User: The target is an esterase from Actinoplanes toevensis, possibly a single domain of it.

Target sequence: MVGWSDAGLDDLAFAARHPGAVDRVALVSTPIPDGDPAFDLSEMTAKALLLFGAKEPRTGSRHGTWWQRHLPNARLEMNPAGDHDLLTPMWTRVLSHLAPRCKR

Starting nanobody, numbered sequentially: QVQLVESGGGLVQPGGSLRLSCAASGFTFSNYDMYWVRQAPGKGPEWLSHMDPSGSSAKYTDSVKGRFTISRDNAKNTLYLQMNSLKPDDTAVYYCVALRKGYVISAYWGQGTQVTVSS

Folding the sequences together gives this model.
């Protein structure tokens, strides 16, 4: 079972609590939380890019679909070749998503 | 309140130099990866340079290596970009970016400062 560290839960809570400062996030192979978060995921209104690999053994499509269902403003992209190191090949996609909309 | 404010941009002739500054407030600056990003009209953002939280490691894209130098002063909560041997192709808005990595990846962006390199 994939577990969340305190730092991981803090990152998630920060995004939910600071919608003015954090309007775009990326979740790359991010596991489903172990239990209920201390806050409501529907409050996480930042535009979320969800990048998950079809060949990732731990946090594959089931985890990506879970996030897409539970976040109000999310886009799931499944990489059919993606495995344990999805962030490195997808870094340009992540940076493009994180850029401010009015500055693209 | 999180704030990143760039300054030091302006109009400069080819071959000239500029030093950009980015003043940070509202977060623990010394804990963040910092980046310089530029965006020319009609183009996507270009991530030019990165410096780790301690200031011990600096990285650059090929287009600016040897001409640009990133540095940070954690005591003053300030990031810098020294830009030498400027070319017309360097004309862009330059942004300071603080990045939070982890399970959820997010970034704070400044408002940008305009650099124009023209005769």

Advisor: All structures and binding outcomes here are computed predictions, not measurements.

User: What does Ala107→Gly do in the binder's CDR3?

Advisor: It is predicted to weaken binding greatly. Ala107 only grazes target Ala21, yet the mutant has no reliable pose. Glycine may make the loop too flexible.

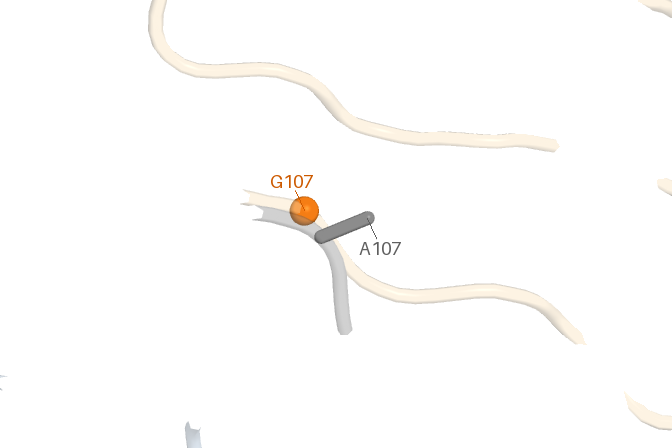
Ala107→Gly, with no target residue near enough to draw; close-ups show old side chains gray, new ones orange and target residues blue. In every panel, a dashed line is a polar contact in that particular model; a bond that most other predictions lack is treated as absent in the text.

User: And Gly102→Pro?

Advisor: That ranks lower than the start. Gly102 brushes target Asp11, while proline makes no steady contact. Binder Tyr103 gains a backbone hydrogen bond to target Val28, but binder Val104 loses target Val25, so the rigid ring may reshape the loop.

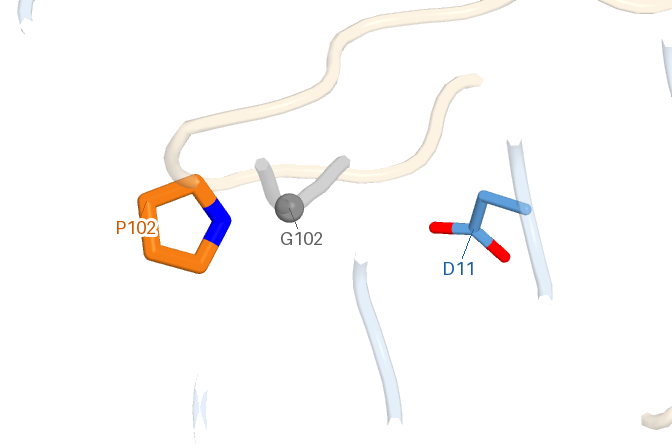
Gly102→Pro beside target Asp11.

User: What about Lys101→Arg/Ile105→Leu/Tyr108→Leu?

Advisor: Predicted binding is essentially unchanged, so the start stays. Arg101 skims target Trp91 as lysine did, and Leu105 keeps isoleucine's contacts. Leu108 retains target Ala21 but loses Phe14 and Val22, while binder Val2 picks up target His18.

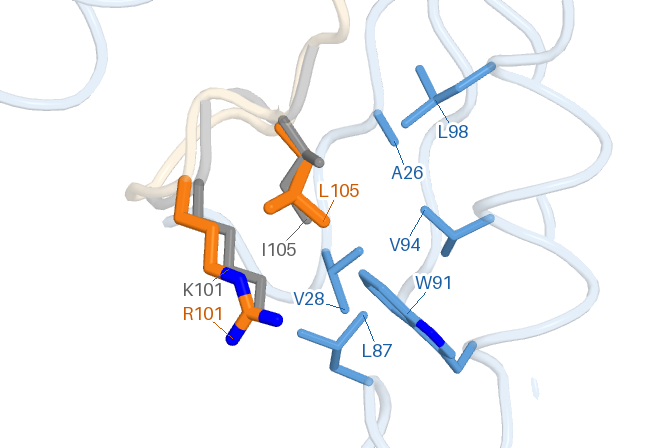
Ile105→Leu and Lys101→Arg near target Ala26, Leu87 and Trp91.

User: And Ile105→Leu alone?

Advisor: It is computed to be unfavorable. Both residues lie against target Ala26 and Leu87 and form a backbone hydrogen bond with Ala26, though binder Tyr108 loses target Phe14. Isoleucine's branching may better support an extended backbone, a cost the previous mutant's other swaps perhaps offset.

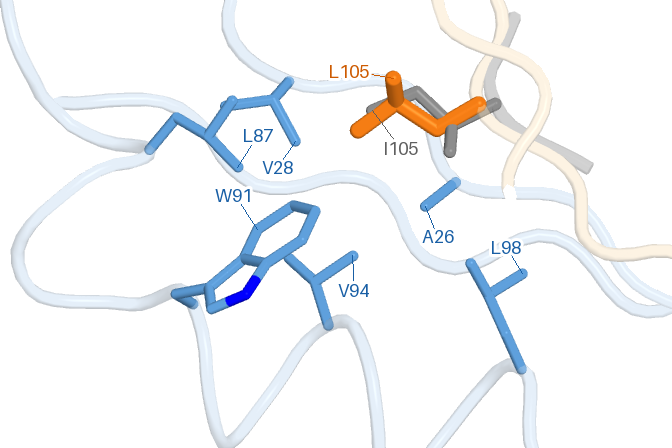
Ile105→Leu near target Ala26 and Leu87.

User: How does Leu99→Ile/Lys101→Ile/Ser106→Phe fare?

Advisor: The modelled interaction gets stronger, making this the best design so far. Ile99 keeps leucine's contact with target Trp91, and Ile101 now rests on that ring too. Where Ser106 made only glancing contacts, phenylalanine presses against target Asp11 and Val22. Added nonpolar contact probably helps, though no single swap can be credited.

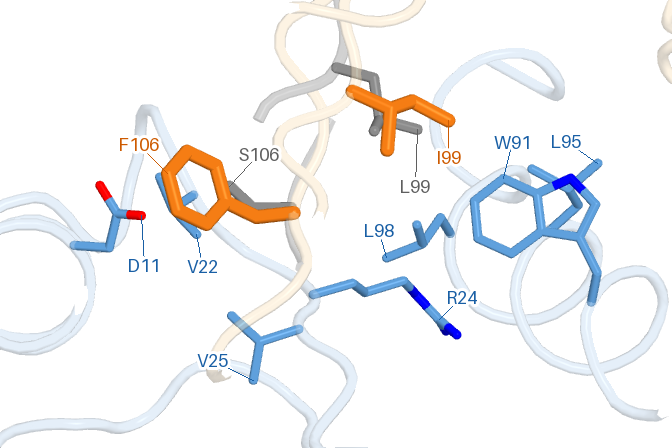
Ser106→Phe and Leu99→Ile near target Asp11, Val22 and Trp91.

User: What if Tyr103→Phe is added?

Advisor: It is predicted to strengthen binding and is carried forward. The ring still sits against target Gly3, Trp4, Thr30 and Pro31, trades Met1 for Val2, and keeps its backbone hydrogen bond to Thr30. The hydroxyl's bond to Gly3 disappears, suggesting that it did not repay the cost of shedding water.

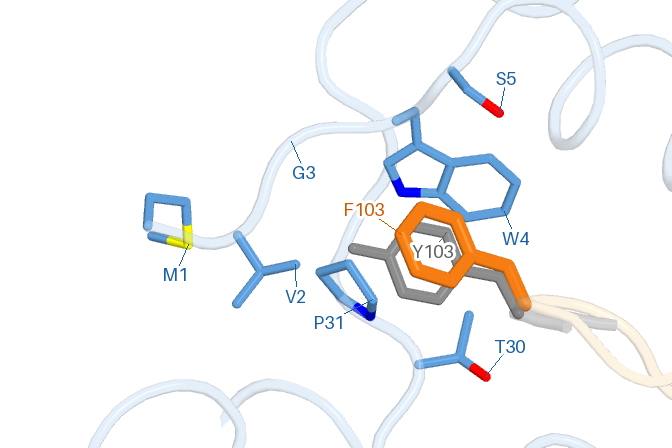
Tyr103→Phe among target Gly3, Trp4, Thr30 and Pro31.

User: What about Arg100→Leu/Phe103→Leu/Val104→Thr?

Advisor: This ranks far lower, and no convincing complex forms. It removes Arg100's salt bridge to target Asp11, takes away the ring at 103, and puts a hydroxyl where Val104 meets nonpolar target Leu12 and Val25. Any of these could be responsible.

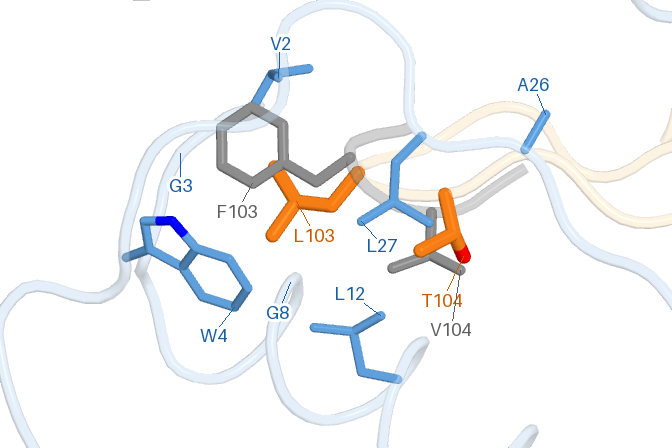
Phe103→Leu and Val104→Thr near target Trp4, Leu12 and Leu27.

User: And Phe106→Asp?

Advisor: It is computed to be very unfavorable, with no dependable pose. Aspartate brings a negative charge to where the ring met target Val22 and Asp11, probably repelling the latter while giving up nonpolar contact.

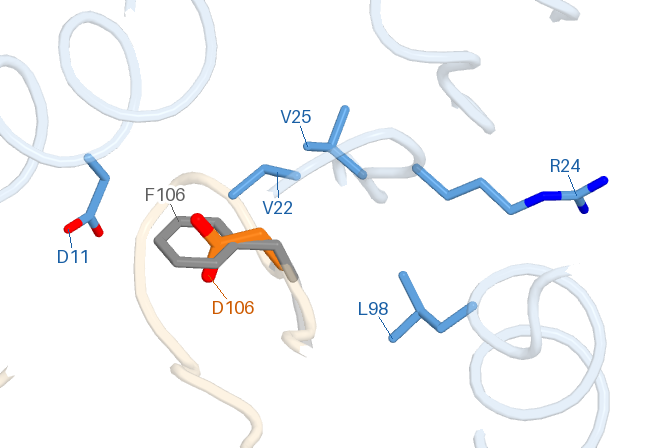
Phe106→Asp near target Asp11 and Val22.

User: What about Ile99→Val/Phe103→Tyr/Phe106→Asp?

Advisor: The modelled interaction gets much weaker, again without a trustworthy pose. Valine shortens the side chain on target Trp91 and tyrosine restores the hydroxyl near target Gly3, but Asp106 alone could account for the result.

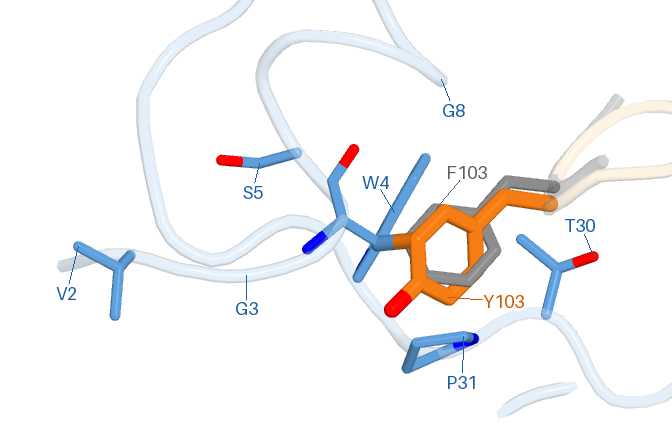
Phe103→Tyr near target Gly3, Trp4 and Thr30.

User: What does Val104→Leu do?

Advisor: The mutant is predicted to bind more tightly and becomes the best design so far. Leucine keeps target Leu12 and Val25 and also reaches Asp11 and Leu27, while binder Phe103 gains target Gly8. The extra carbon seems to fill this largely hydrophobic pocket better.

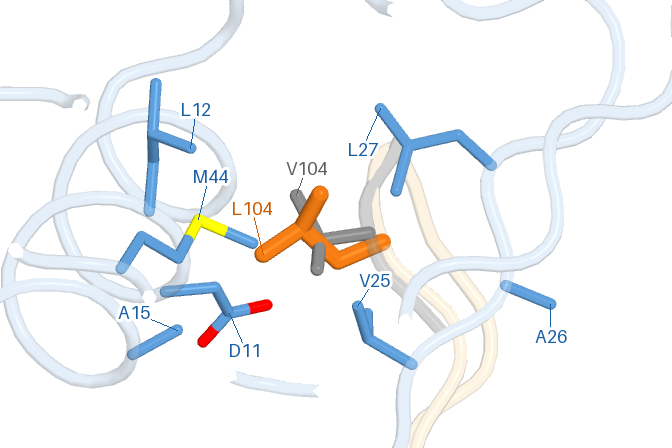
Val104→Leu among target Asp11, Leu12, Val25 and Leu27.

User: And Phe106→Met?

Advisor: It ranks much lower. Phe106 now touches target Asp11, Val22 and Val25. Methionine misses Val25, and binder Phe103 loses target Gly8, despite new contacts elsewhere. A flexible chain may cover this patch less well than a flat ring.

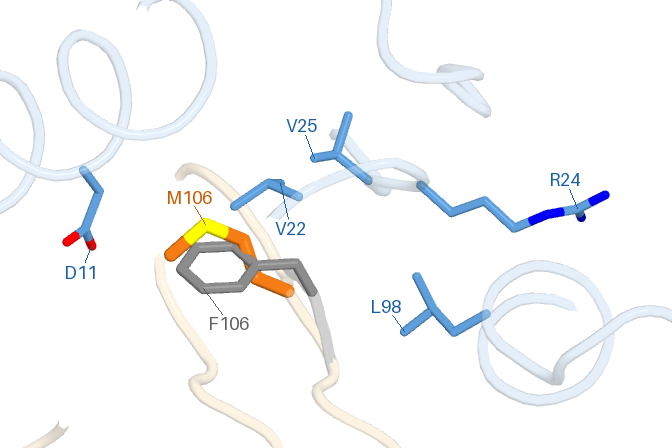
Phe106→Met near target Asp11, Val22 and Val25.

User: How about Leu104→Phe/Phe106→Tyr/Ala107→Leu?

Advisor: These swaps are predicted to weaken binding sharply, leaving no credible pose. They enlarge three residues already in contact with the target: 104 at Leu12, 106 at Val22 and 107 at Leu98. Crowding is plausible, but cannot be pinned on one swap.

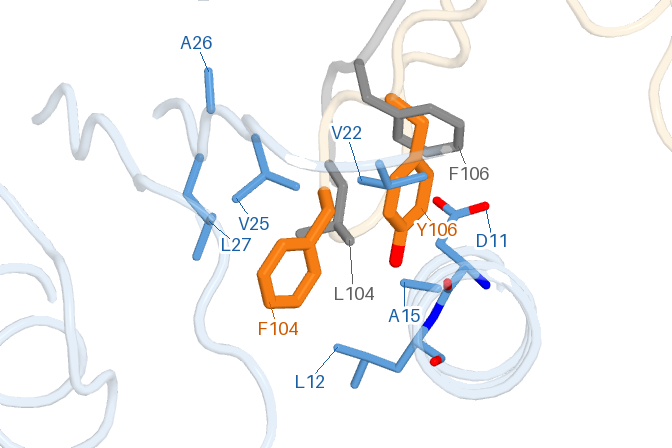
Leu104→Phe and Phe106→Tyr near target Leu12, Val22 and Val25.

User: What happens with Leu104→Gly?

Advisor: The modelled interaction gets far weaker. Glycine loses target Asp11 and Leu12 and scarcely reaches Val25 and Leu27. Binder Ile105 and Phe106 find extra contacts, but these apparently cannot make up for an empty pocket.

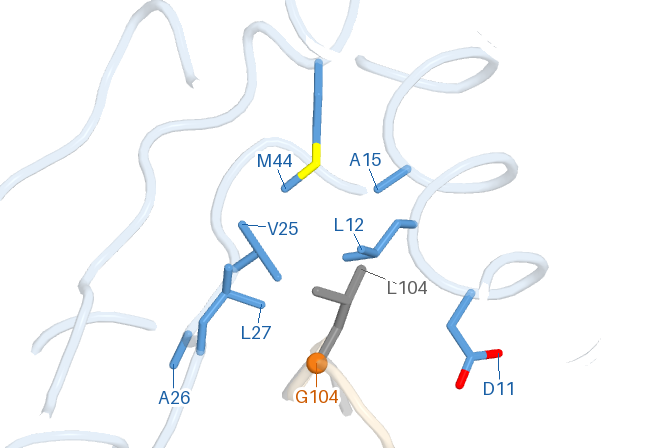
Leu104→Gly near target Leu12, Val25 and Leu27.

User: And Leu104→Tyr?

Advisor: That is computed to be strongly unfavorable, and the pose shifts. Tyrosine keeps target Leu12 and Leu27 but trades Asp11 and Val25 for Trp4, Gly8, Thr30 and Trp67. Binder Phe103 loses target Gly3 and Gly8, and binder Arg100 stops pressing on target Asp11. The ring seems too large to fit without disturbing its neighbors.

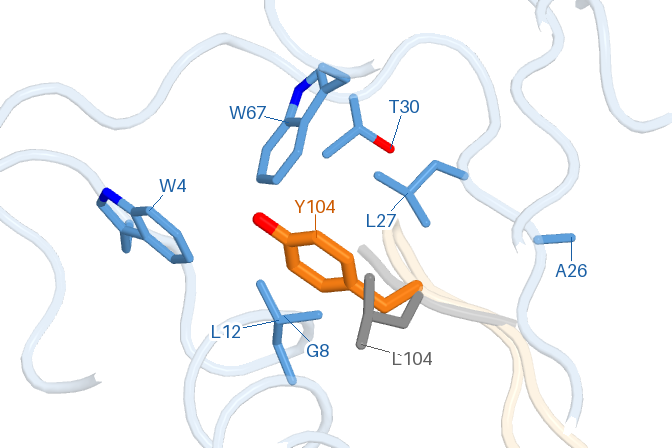
Leu104→Tyr among target Trp4, Leu12, Leu27 and Trp67.

User: What about Phe106→Ile?

Advisor: The mutant is predicted to bind more weakly. Isoleucine holds target Val22 but loses Asp11 and Val25, and binder Phe103 slips off target Gly8. Being hydrophobic appears insufficient here without the ring's shape.

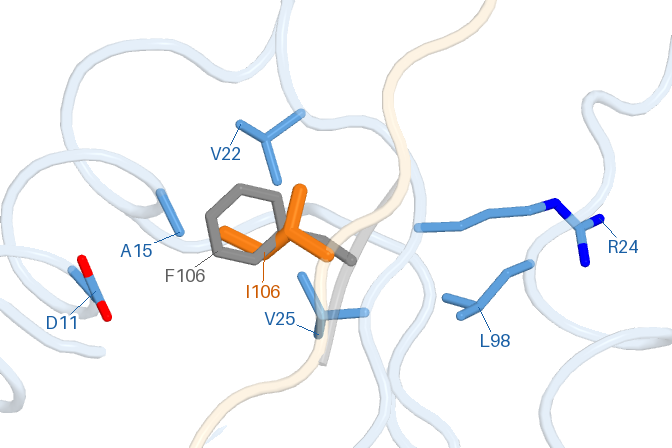
Phe106→Ile near target Asp11, Val22 and Val25.

User: And Tyr35→Trp/Phe103→Leu/Phe106→Thr?

Advisor: This ranks far below the best design so far. In CDR1, Trp35 leans on target Trp91 and Leu95, where tyrosine only grazed Trp91. Leu103 gains target Leu12 and a backbone hydrogen bond to Asp11 but loses Gly3 and Pro31, and Thr106 loses target Asp11. Removing two rings may outweigh the gains, though the effects cannot be separated.

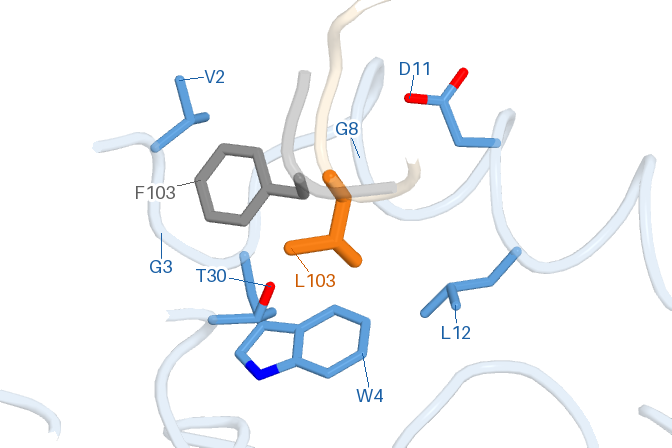
Phe103→Leu near target Trp4, Gly8, Leu12 and Thr30.

User: What about Arg100→Lys/Leu104→Gly/Phe106→Tyr?

Advisor: The combination is computed to be highly unfavorable. Lysine keeps the charge but not the salt bridge to target Asp11, Gly104 vacates the pocket, and Tyr106 retains only target Val22. Gly104 was very costly alone, so the other swaps are hard to judge.

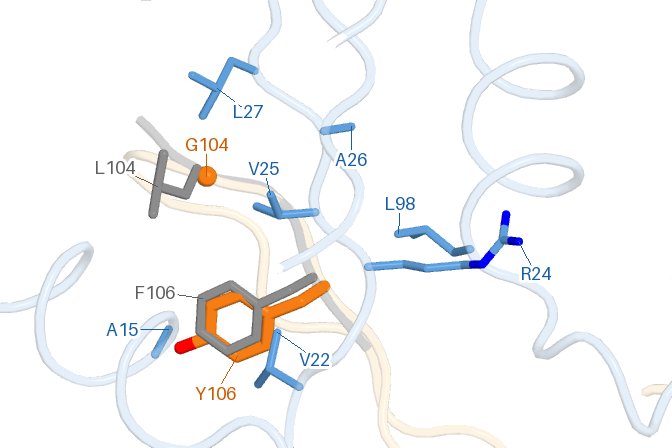
Phe106→Tyr and Leu104→Gly near target Val22, Val25 and Leu27.

User: What does Ile105→Leu do in the best design so far?

Advisor: It is predicted to weaken binding considerably. Leucine again preserves the contacts with target Ala26 and Leu87, while binder Leu104 trades target Asp11 for Trp4. That hints at a loop adjustment, but the contacts do not explain so large a drop.

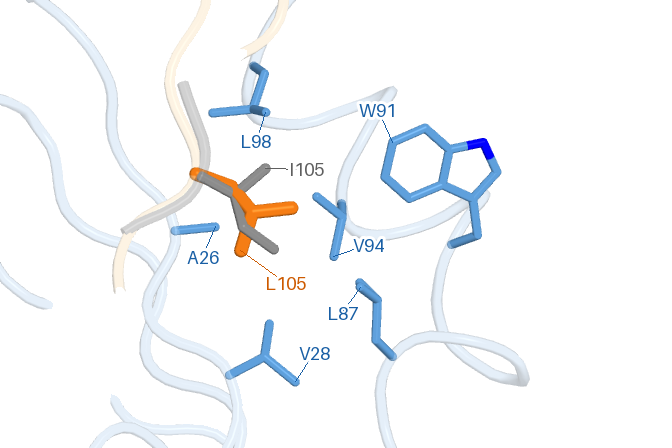
Ile105→Leu near target Ala26, Leu87 and Trp91.

User: And Ile99→Val?

Advisor: It ranks about level, so Ile99 stays. The shorter valine only brushes target Trp91, but binder Ile105 now meets that ring, perhaps compensating.

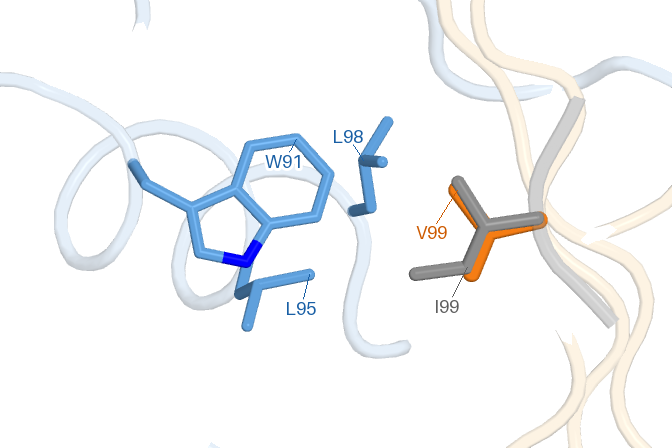
Ile99→Val near target Trp91, Leu95 and Leu98.

User: Which design is best overall?

Advisor: The one carrying Leu99→Ile/Lys101→Ile/Tyr103→Phe/Val104→Leu/Ser106→Phe. It is predicted to bind far more tightly than the start, with a confidently modelled interface.

Its sequence: QVQLVESGGGLVQPGGSLRLSCAASGFTFSNYDMYWVRQAPGKGPEWLSHMDPSGSSAKYTDSVKGRFTISRDNAKNTLYLQMNSLKPDDTAVYYCVAIRIGFLIFAYWGQGTQVTVSS

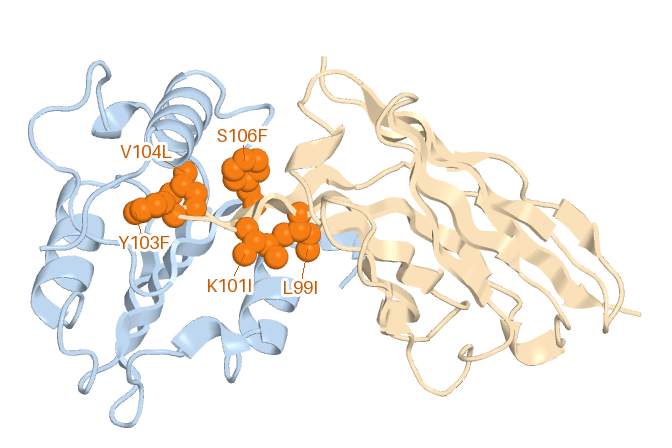
The whole final complex, with the target pale blue, the binder pale orange and side chains that differ from the start as orange spheres.

User: What does this target want from a binder?

Advisor: The predictions favor a largely hydrophobic CDR3 with closely fitted side chains. At its core are binder Phe103 against target Trp4, Thr30 and Pro31, a medium-sized Leu104 in the pocket of target Leu12, Val25 and Leu27, Ile105 with its backbone bonded to target Ala26, and an aromatic Phe106 across target Asp11, Val22 and Val25.

Around these, the best design keeps Arg100's salt bridge to target Asp11 and nonpolar residues at 99 and 101 on target Trp91, though neither 100 nor 101 is tested alone. Position 99 tolerates valine. Framework Trp47 adds contact with target Leu95, and Trp109 with target Ala99 and Pro100.

The predictions argue against proline at binder position 102, glycine at 107, glycine or tyrosine at 104, leucine alone at 105, and giving up the ring at 106, whether for another nonpolar side chain or for a negative charge beside target Asp11.